User: The target is a MOSC domain-containing protein from Chloroflexota, possibly just one domain of it.

Target sequence: MNDQVAEVCGIFISKQRNTPMIPLAETEIVADWGLRDDRKARAGSQRQVLLLDESTLQFVALQPGELQENITVRGLDVNALAAGQRVRVGAALLEVTGPCTVCGELETVRPGLREELRDRRGVLTRVLQTGLARLGDPVTVE

Starting binder sequence: SRRAALRRFERDLRAARAFYERAVRTYRGLIRDHIASGSTDRVQLGLYQQRLGGQPGAYERNLEATVAQYERDLAEADRRAAQ

Folding the sequences together gives this model.
């Protein structure tokens, strides 16, 4: 249980395969879609928004966005969330669908990274309610 | 095998360089487009600039990891050859 206020410390979208994630100061997170303009957004998907905690990035000496997450969260261990749990990110409401366990693109960032991130690769979510998310916005488990 | 380890090492070096070059091009383009649009959103511009400035360090860390993995692969190949 985390007794600190969790917040958004990174917002990223993908525009093309095999290119780095694009940082954003704010974004609309859209119900049954994902982040506006994200290449990976898709209606009906169980993988609409990838959440990752900043501490995991620190553990592997990477910067926010370098593990291809959409929302980087400070102050919450997102890997402890279970499917069905709801998370409010700014004004948007998300539901965890499961852990992110497969990413072939991790090896293009750094060889061996997949093993380092075993069981701490973040969680996938689907969007239940549209809302604006900005850097610094609260992240709350509901 | 040692030959397989070398092939992976060479492949990983090429991938690391390609990713670095693509990242630099991407962020330079975003900065260029942001300025050309006349935008005054300094927070967004700062995000692009920070990402660009971090690329040399990220590349260096990737290269170090690639070398370390190659050394491990060689050691594993040598251990298997001794069995």
């Amino acid at each position: 249980m985390n007794d600190q206020v969790a917040e958004v410390c990174g917002i990223f979208i993908s525009k093309q395969r095999n290119t780095p994630m694009i940082p954003l100061a704010e974004t609309e997170i859209v119900a049954d879609w994902g982040l506006r303009d994200d290449r990976k957004a898709r209606a009906g998907s169980q993988r609409q928004v990838l959440l990752l905690d900043e501490s995991t990035l620190q553990f592997v000496a990477l910067q926010p966005g370098e593990l291809q997450e959409n929302i980087t969260v400070r102050g919450l261990d997102v890997n402890a969330l279970a499917a069905g749990q709801r998370v409010r990110v700014g004004a948007a409401l998300l539901e965890v669908t499961g852990p992110c366990t497969v990413c072939g693109e991790l090896e293009t960032v750094r060889p061996g990274l997949r093993e380092e991130l075993r069981d701490r690769r973040g969680v996938l979510t689907r969007v239940l309610q549209t809302g604006l998310a900005r850097l610094g916005d609260p992240v709350t488990v509901e | 095998s040692r030959r397989a380890a070398l092939r992976r090492f060479e492949r990983d070096l090429r991938a690391a360089r390609a990713f670095y070059e693509r990242a630099v091009r991407t962020y330079r383009g975003l900065i260029r487009d942001h300025i050309a649009s006349g935008s005054t959103d300094r927070v967004q511009l700062g995000l692009y600039q920070q990402r660009l400035g971090g690329q040399p360090g990220a590349y260096e860390r990737n290269l170090e990891a690639t070398v370390a993995q190659y050394e491990r692969d060689l050691a594993e190949a040598d251990r298997r050859a001794a069995q």

All structures and binding outcomes here come from computation, not from experiment.

What happens with D12->V in the binder's first helix, together with Q44->S and Y48->I in its second?

Model: Predicted binding is weaker, so the starting design remains the incumbent. V12 rests on target P111, as D12 does. The short S44, however, loses the hydrogen bonds from Q44 to the target backbone at P23 and A25, and I48 only grazes target P23, where Y48 packs. Lost reach is a plausible cause, though the mutations are not separated.

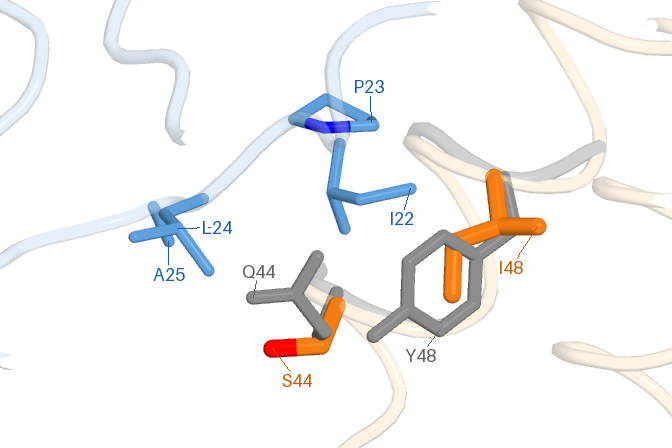
Binder mutations Q44->S and Y48->I beside target I22, P23, L24 and A25, with old side chains gray, new ones orange and target residues blue. Throughout, dashed lines are the polar contacts of just the one model drawn; the text goes by what most predictions agree on, which may be fewer bonds.

User: What about D12->L, R51->Q and E64->V?

Model: This variant scores above the start and becomes the incumbent, carrying all three mutations forward. L12 puts a nonpolar side chain in place of a charge against target P111. Q51 retains the arginine's packing on target P23 and its hydrogen bond to the backbone of target P64, while its own backbone gains a bond to target Q63. Position 64 of the binder makes no steady contact before or after. Elsewhere, binder R22 replaces F19 against target P20, and binder R61 settles on target A61, near the like-charged target R110. This variant alone cannot apportion the credit.

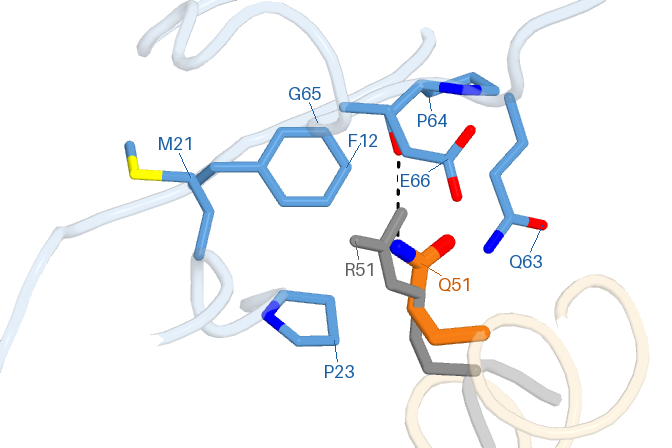
Binder mutation R51->Q with target F12, M21, P23, Q63, P64, G65 and E66.

User: And A23->V alone, in the first helix?

Model: Predicted affinity decreases sharply. A23 sits against target P20, whereas V23 leaves it and only brushes target E66. The neighbors shift too: binder R22 gives up target N18 and P20 for the backbone of target T108, and binder L47 loses target L135. The branched valine probably does not fit the space that alanine occupies, displacing the helix.

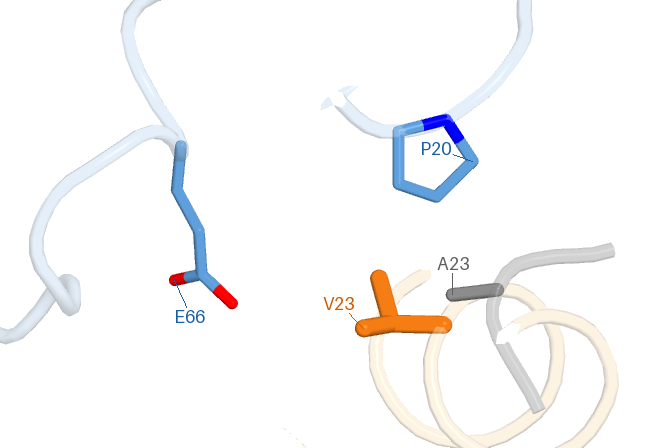
Binder mutation A23->V with target P20 and E66.

User: How does the combination of Y27->Q, L47->Q and R61->L fare?

Model: It is predicted to destabilize the complex greatly, and the binder can no longer be placed reliably. In the incumbent, Y27 lies on target P20 and hydrogen-bonds to the backbone of target M21. L47 covers target P23, L24, A25 and L135, and R61 bonds to the backbone of target A61. Polar glutamine seems ill suited to those nonpolar patches, and leucine has no side-chain donor, but no single mutation can be blamed.

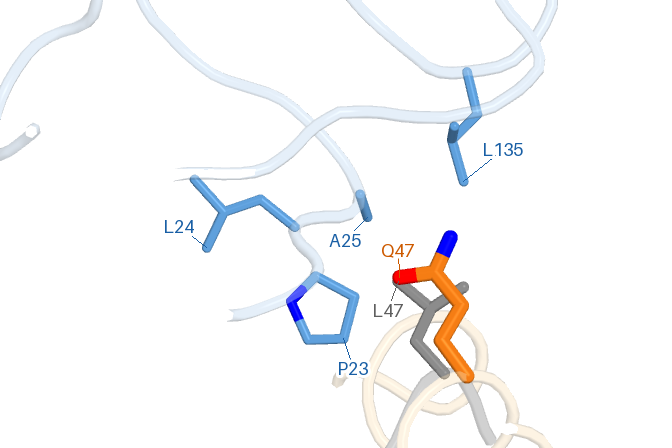
Binder mutation L47->Q, with the variant laid onto the earlier design's pose, beside target P23, L24, A25 and L135.

User: What do R22->N, Y48->V and Q69->W do?

Model: Together they score below the incumbent. N22 preserves the hydrogen bond to the backbone of target N18 but lacks arginine's packing along target T19 and P20. V48 hardly reaches target P23, much like isoleucine earlier. W69 trades a faint contact with target P111 for packing on target G112, which apparently does not make up for the shortened side chains.

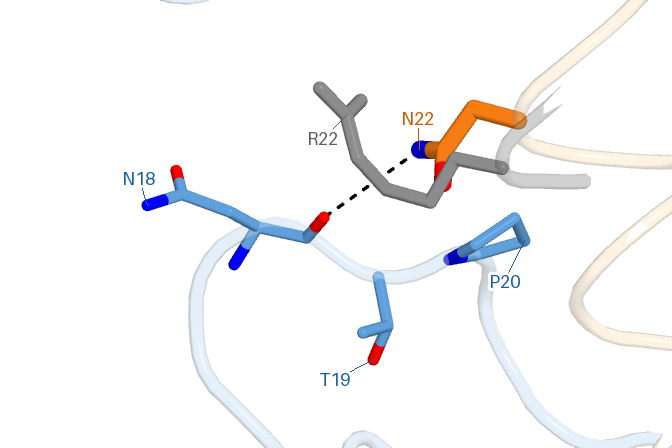
Binder mutation R22->N with target N18, T19 and P20.

User: What is the effect of L30->Y, in the first helix?

Model: The variant is predicted to bind more weakly. Y30 stays on target I22, as leucine does, and adds a hydrogen bond to the backbone of target P20. Meanwhile, binder L47 loses target L135. The larger ring may disturb nearby packing by more than the new bond repays.

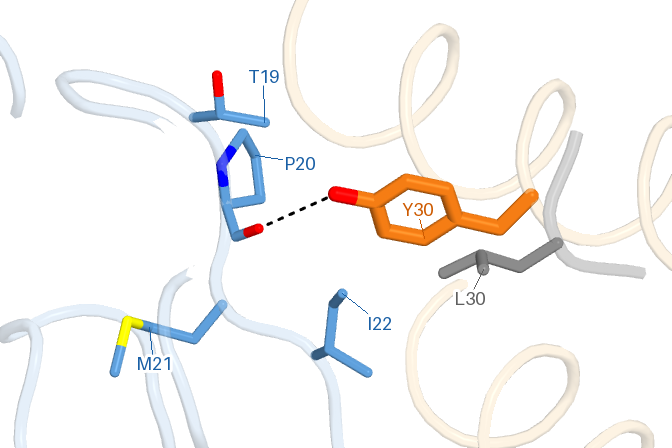
Binder mutation L30->Y with target T19, P20, M21 and I22.

User: And Y27->H?

Model: Predicted binding is far weaker. H27 only skims target P20, M21 and P23, losing tyrosine's packing on P20 and its bond to the M21 backbone. Histidine is aromatic and can donate a hydrogen bond, but it is probably too short to do either job here. This mutation alone shows how much the predicted interface depends on Y27.

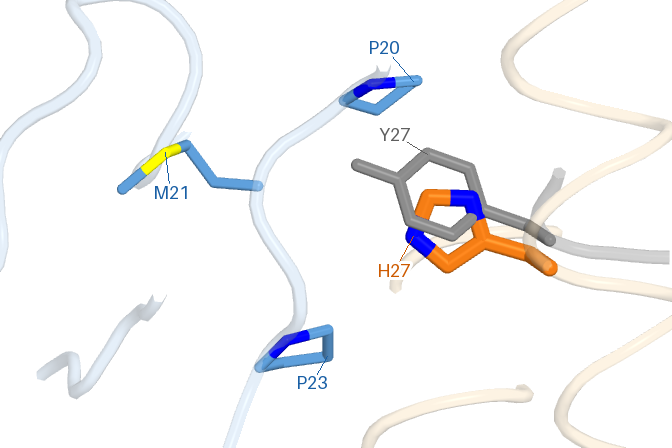
Binder mutation Y27->H with target P20, M21 and P23.

User: What if Q51->R restores the original residue?

Model: Predicted affinity decreases. R51 keeps the contacts with target P23 and P64 and also reaches target F12, but the binder's backbone bond to target Q63 disappears, as does the packing of binder R61 on target A61. Glutamine may let the helix sit better against this loop. The reversal suggests that Q51 accounts for at least part of the earlier gain.

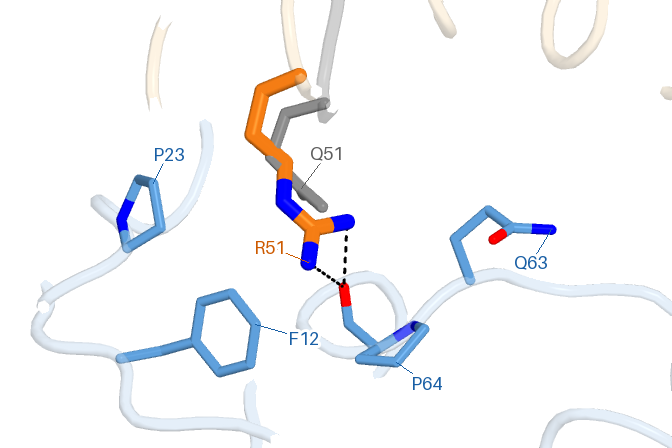
Binder mutation Q51->R with target F12, P23, Q63 and P64.

User: How about L30->F?

Model: This is predicted to destabilize the complex. F30 still packs against target I22, but binder L47 again loses target L135. Phenylalanine and tyrosine share that side effect, which points to the bulk of the ring, more than the hydroxyl, as the likely problem.

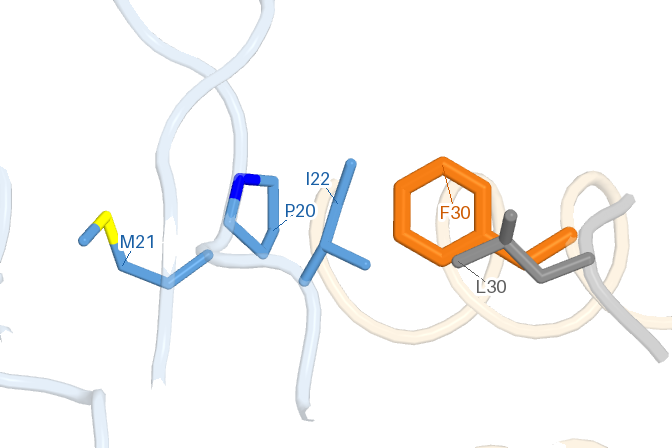
Binder mutation L30->F with target P20, M21 and I22.

User: What does A65->T do in the second helix?

Model: It scores below the incumbent. A65 rests on target R110, and T65 extends that contact to target P111, but the backbone bond from binder Q51 to target Q63 is lost. Threonine may nudge the helix away, and its branched side chain generally suits helices less well than alanine does.

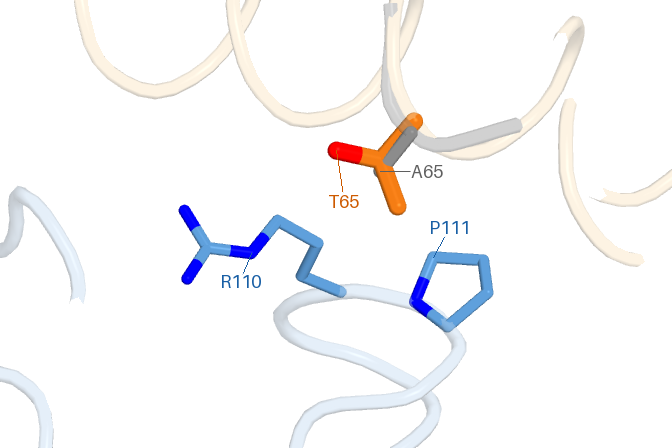
Binder mutation A65->T with target R110 and P111.

User: And Q51->N?

Model: Predicted binding is weaker. N51 still lies on target P23 but loses the hydrogen bonds to target Q63 and P64. Binder R22 also comes off target P20, and binder R61 no longer packs on target A61. Asparagine offers the same amide on a chain one carbon shorter, so reach seems to matter alongside chemistry.

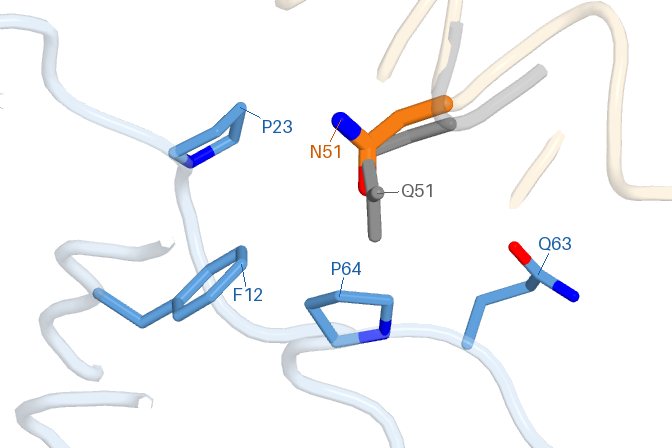
Binder mutation Q51->N with target F12, P23, Q63 and P64.

User: What comes of V43->I, in the second helix?

Model: Predicted affinity is essentially unchanged, and the incumbent keeps V43. Either side chain makes only glancing contact with target A25, so the extra carbon seems to find little to bury at this edge of the interface.

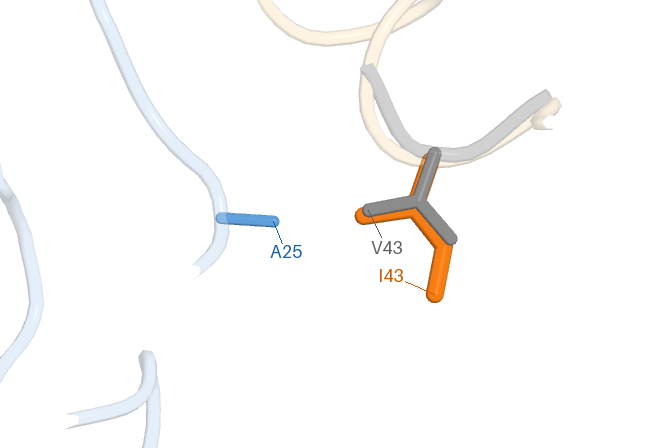
Binder mutation V43->I with target A25.

User: What about Q51->E, T66->I and Q69->R together?

Model: The variant is predicted to bind more weakly. E51 holds on to target P23 but loses the bonds to target Q63 and P64. I66 turns a marginal contact with target P111 into packing, while R69 swaps a faint contact with that proline for one with target G112. Binder R22 also leaves target P20. Charged glutamate cannot donate a hydrogen bond to a backbone carbonyl as glutamine can, which may contribute, though its effect is not isolated.

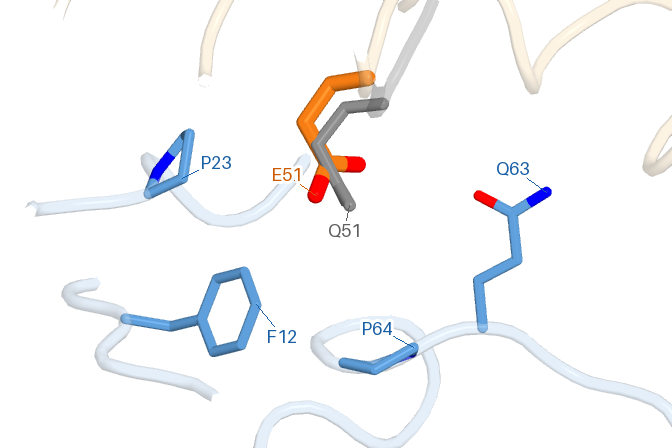
Binder mutation Q51->E with target F12, P23, Q63 and P64.

User: How does Q44->F fare?

Model: Predicted affinity decreases. F44 packs against target L24 and A25 but gives up glutamine's hydrogen bond to the backbone of target P23, and binder R22 slips off target P20. Along with the earlier serine variant, this suggests the position benefits from a polar group long enough to reach the target backbone.

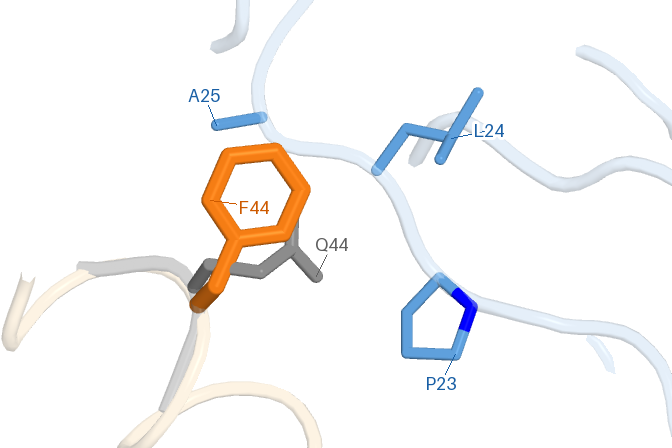
Binder mutation Q44->F with target P23, L24 and A25.

User: And Y48->W, G54->Y and R61->W, all in the second helix?

Model: The combination scores below the incumbent. W48 extends tyrosine's packing from target P23 to I22 and bonds to the P23 backbone. Where G54 scarcely meets target Q63, Y54 packs on target Q63 and E66 and hydrogen-bonds to the latter. W61 stays on target A61 and removes the like-charge pairing with target R110, but loses arginine's backbone bond. Binder Q51 also loses its bonds to target Q63 and P64. Those losses may outweigh the added packing, but the mutations cannot be judged individually.

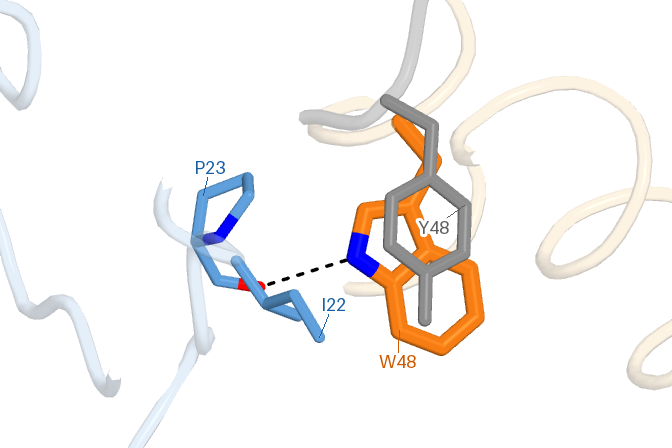
Binder mutation Y48->W with target I22 and P23.

User: What happens with Y48->G?

Model: Predicted binding is much weaker. Without the ring, binder position 48 all but loses target P23. Aromatic rings pack well against proline, and the isoleucine and valine variants also give up this contact. Glycine may additionally loosen the helix, so packing need not explain the whole loss.

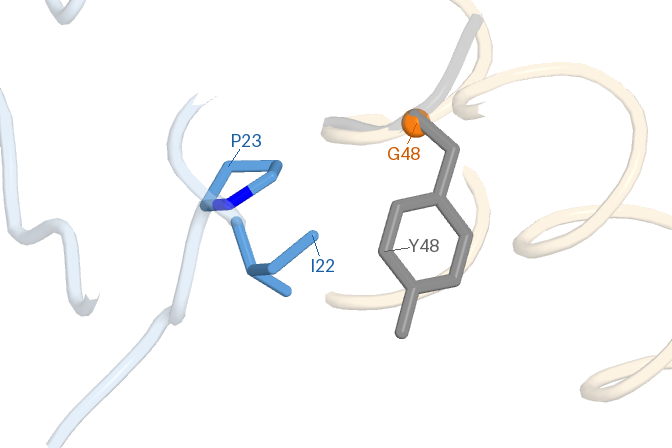
Binder mutation Y48->G with target I22 and P23.

User: And F19->R, in the first helix?

Model: This is predicted to stabilize the complex, and the variant becomes the incumbent. F19 has no steady target contact in the preceding design, whereas R19 packs against target V109. Arginine's long, flexible chain probably reaches a surface that the ring misses, while its charged tip tolerates water. No salt bridge is predicted to account for the gain.

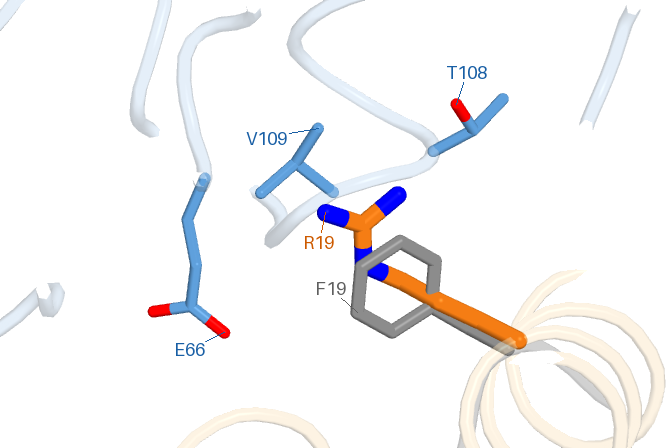
Binder mutation F19->R with target E66, T108 and V109.

User: Which design is best overall?

Model: That last variant, which carries D12->L, F19->R, R51->Q and E64->V. It is predicted to bind far more tightly than the start, with a confidently modelled interface.

Final binder sequence: SRRAALRRFERLLRAARARYERAVRTYRGLIRDHIASGSTDRVQLGLYQQQLGGQPGAYERNLVATVAQYERDLAEADRRAAQ

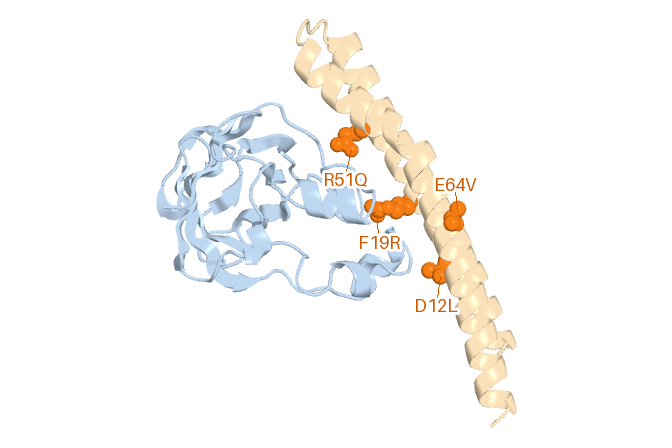
The whole final complex, with the target pale blue, the binder pale orange and the side chains that differ from the start as orange spheres.

User: What does this target want from a binder?

Model: The predictions favor close packing along the target loop from N18 to A25, with hydrogen bonds to its backbone. Binder Y27 and Y48 supply aromatic rings for target P20 and P23, respectively. Small A23 appears to leave room for the first helix, while L30 and L47 provide aliphatic packing on target I22 and the patch around L135. Long polar side chains at binder R22 and Q44 reach the loop's backbone.

At target Q63 and P64, the predictions favor glutamine at binder position 51 over arginine or asparagine. Around target V109 to P111, they favor R19 and a small A65, accompanied by L12 and a backbone hydrogen bond from binder N62. The separate value of L12 and V64 remains unknown.

The predictions disfavor shrinking the binder's tyrosines, branching at positions 23 or 65, aromatic rings at 30 or 44, and added bulk that costs existing backbone hydrogen bonds.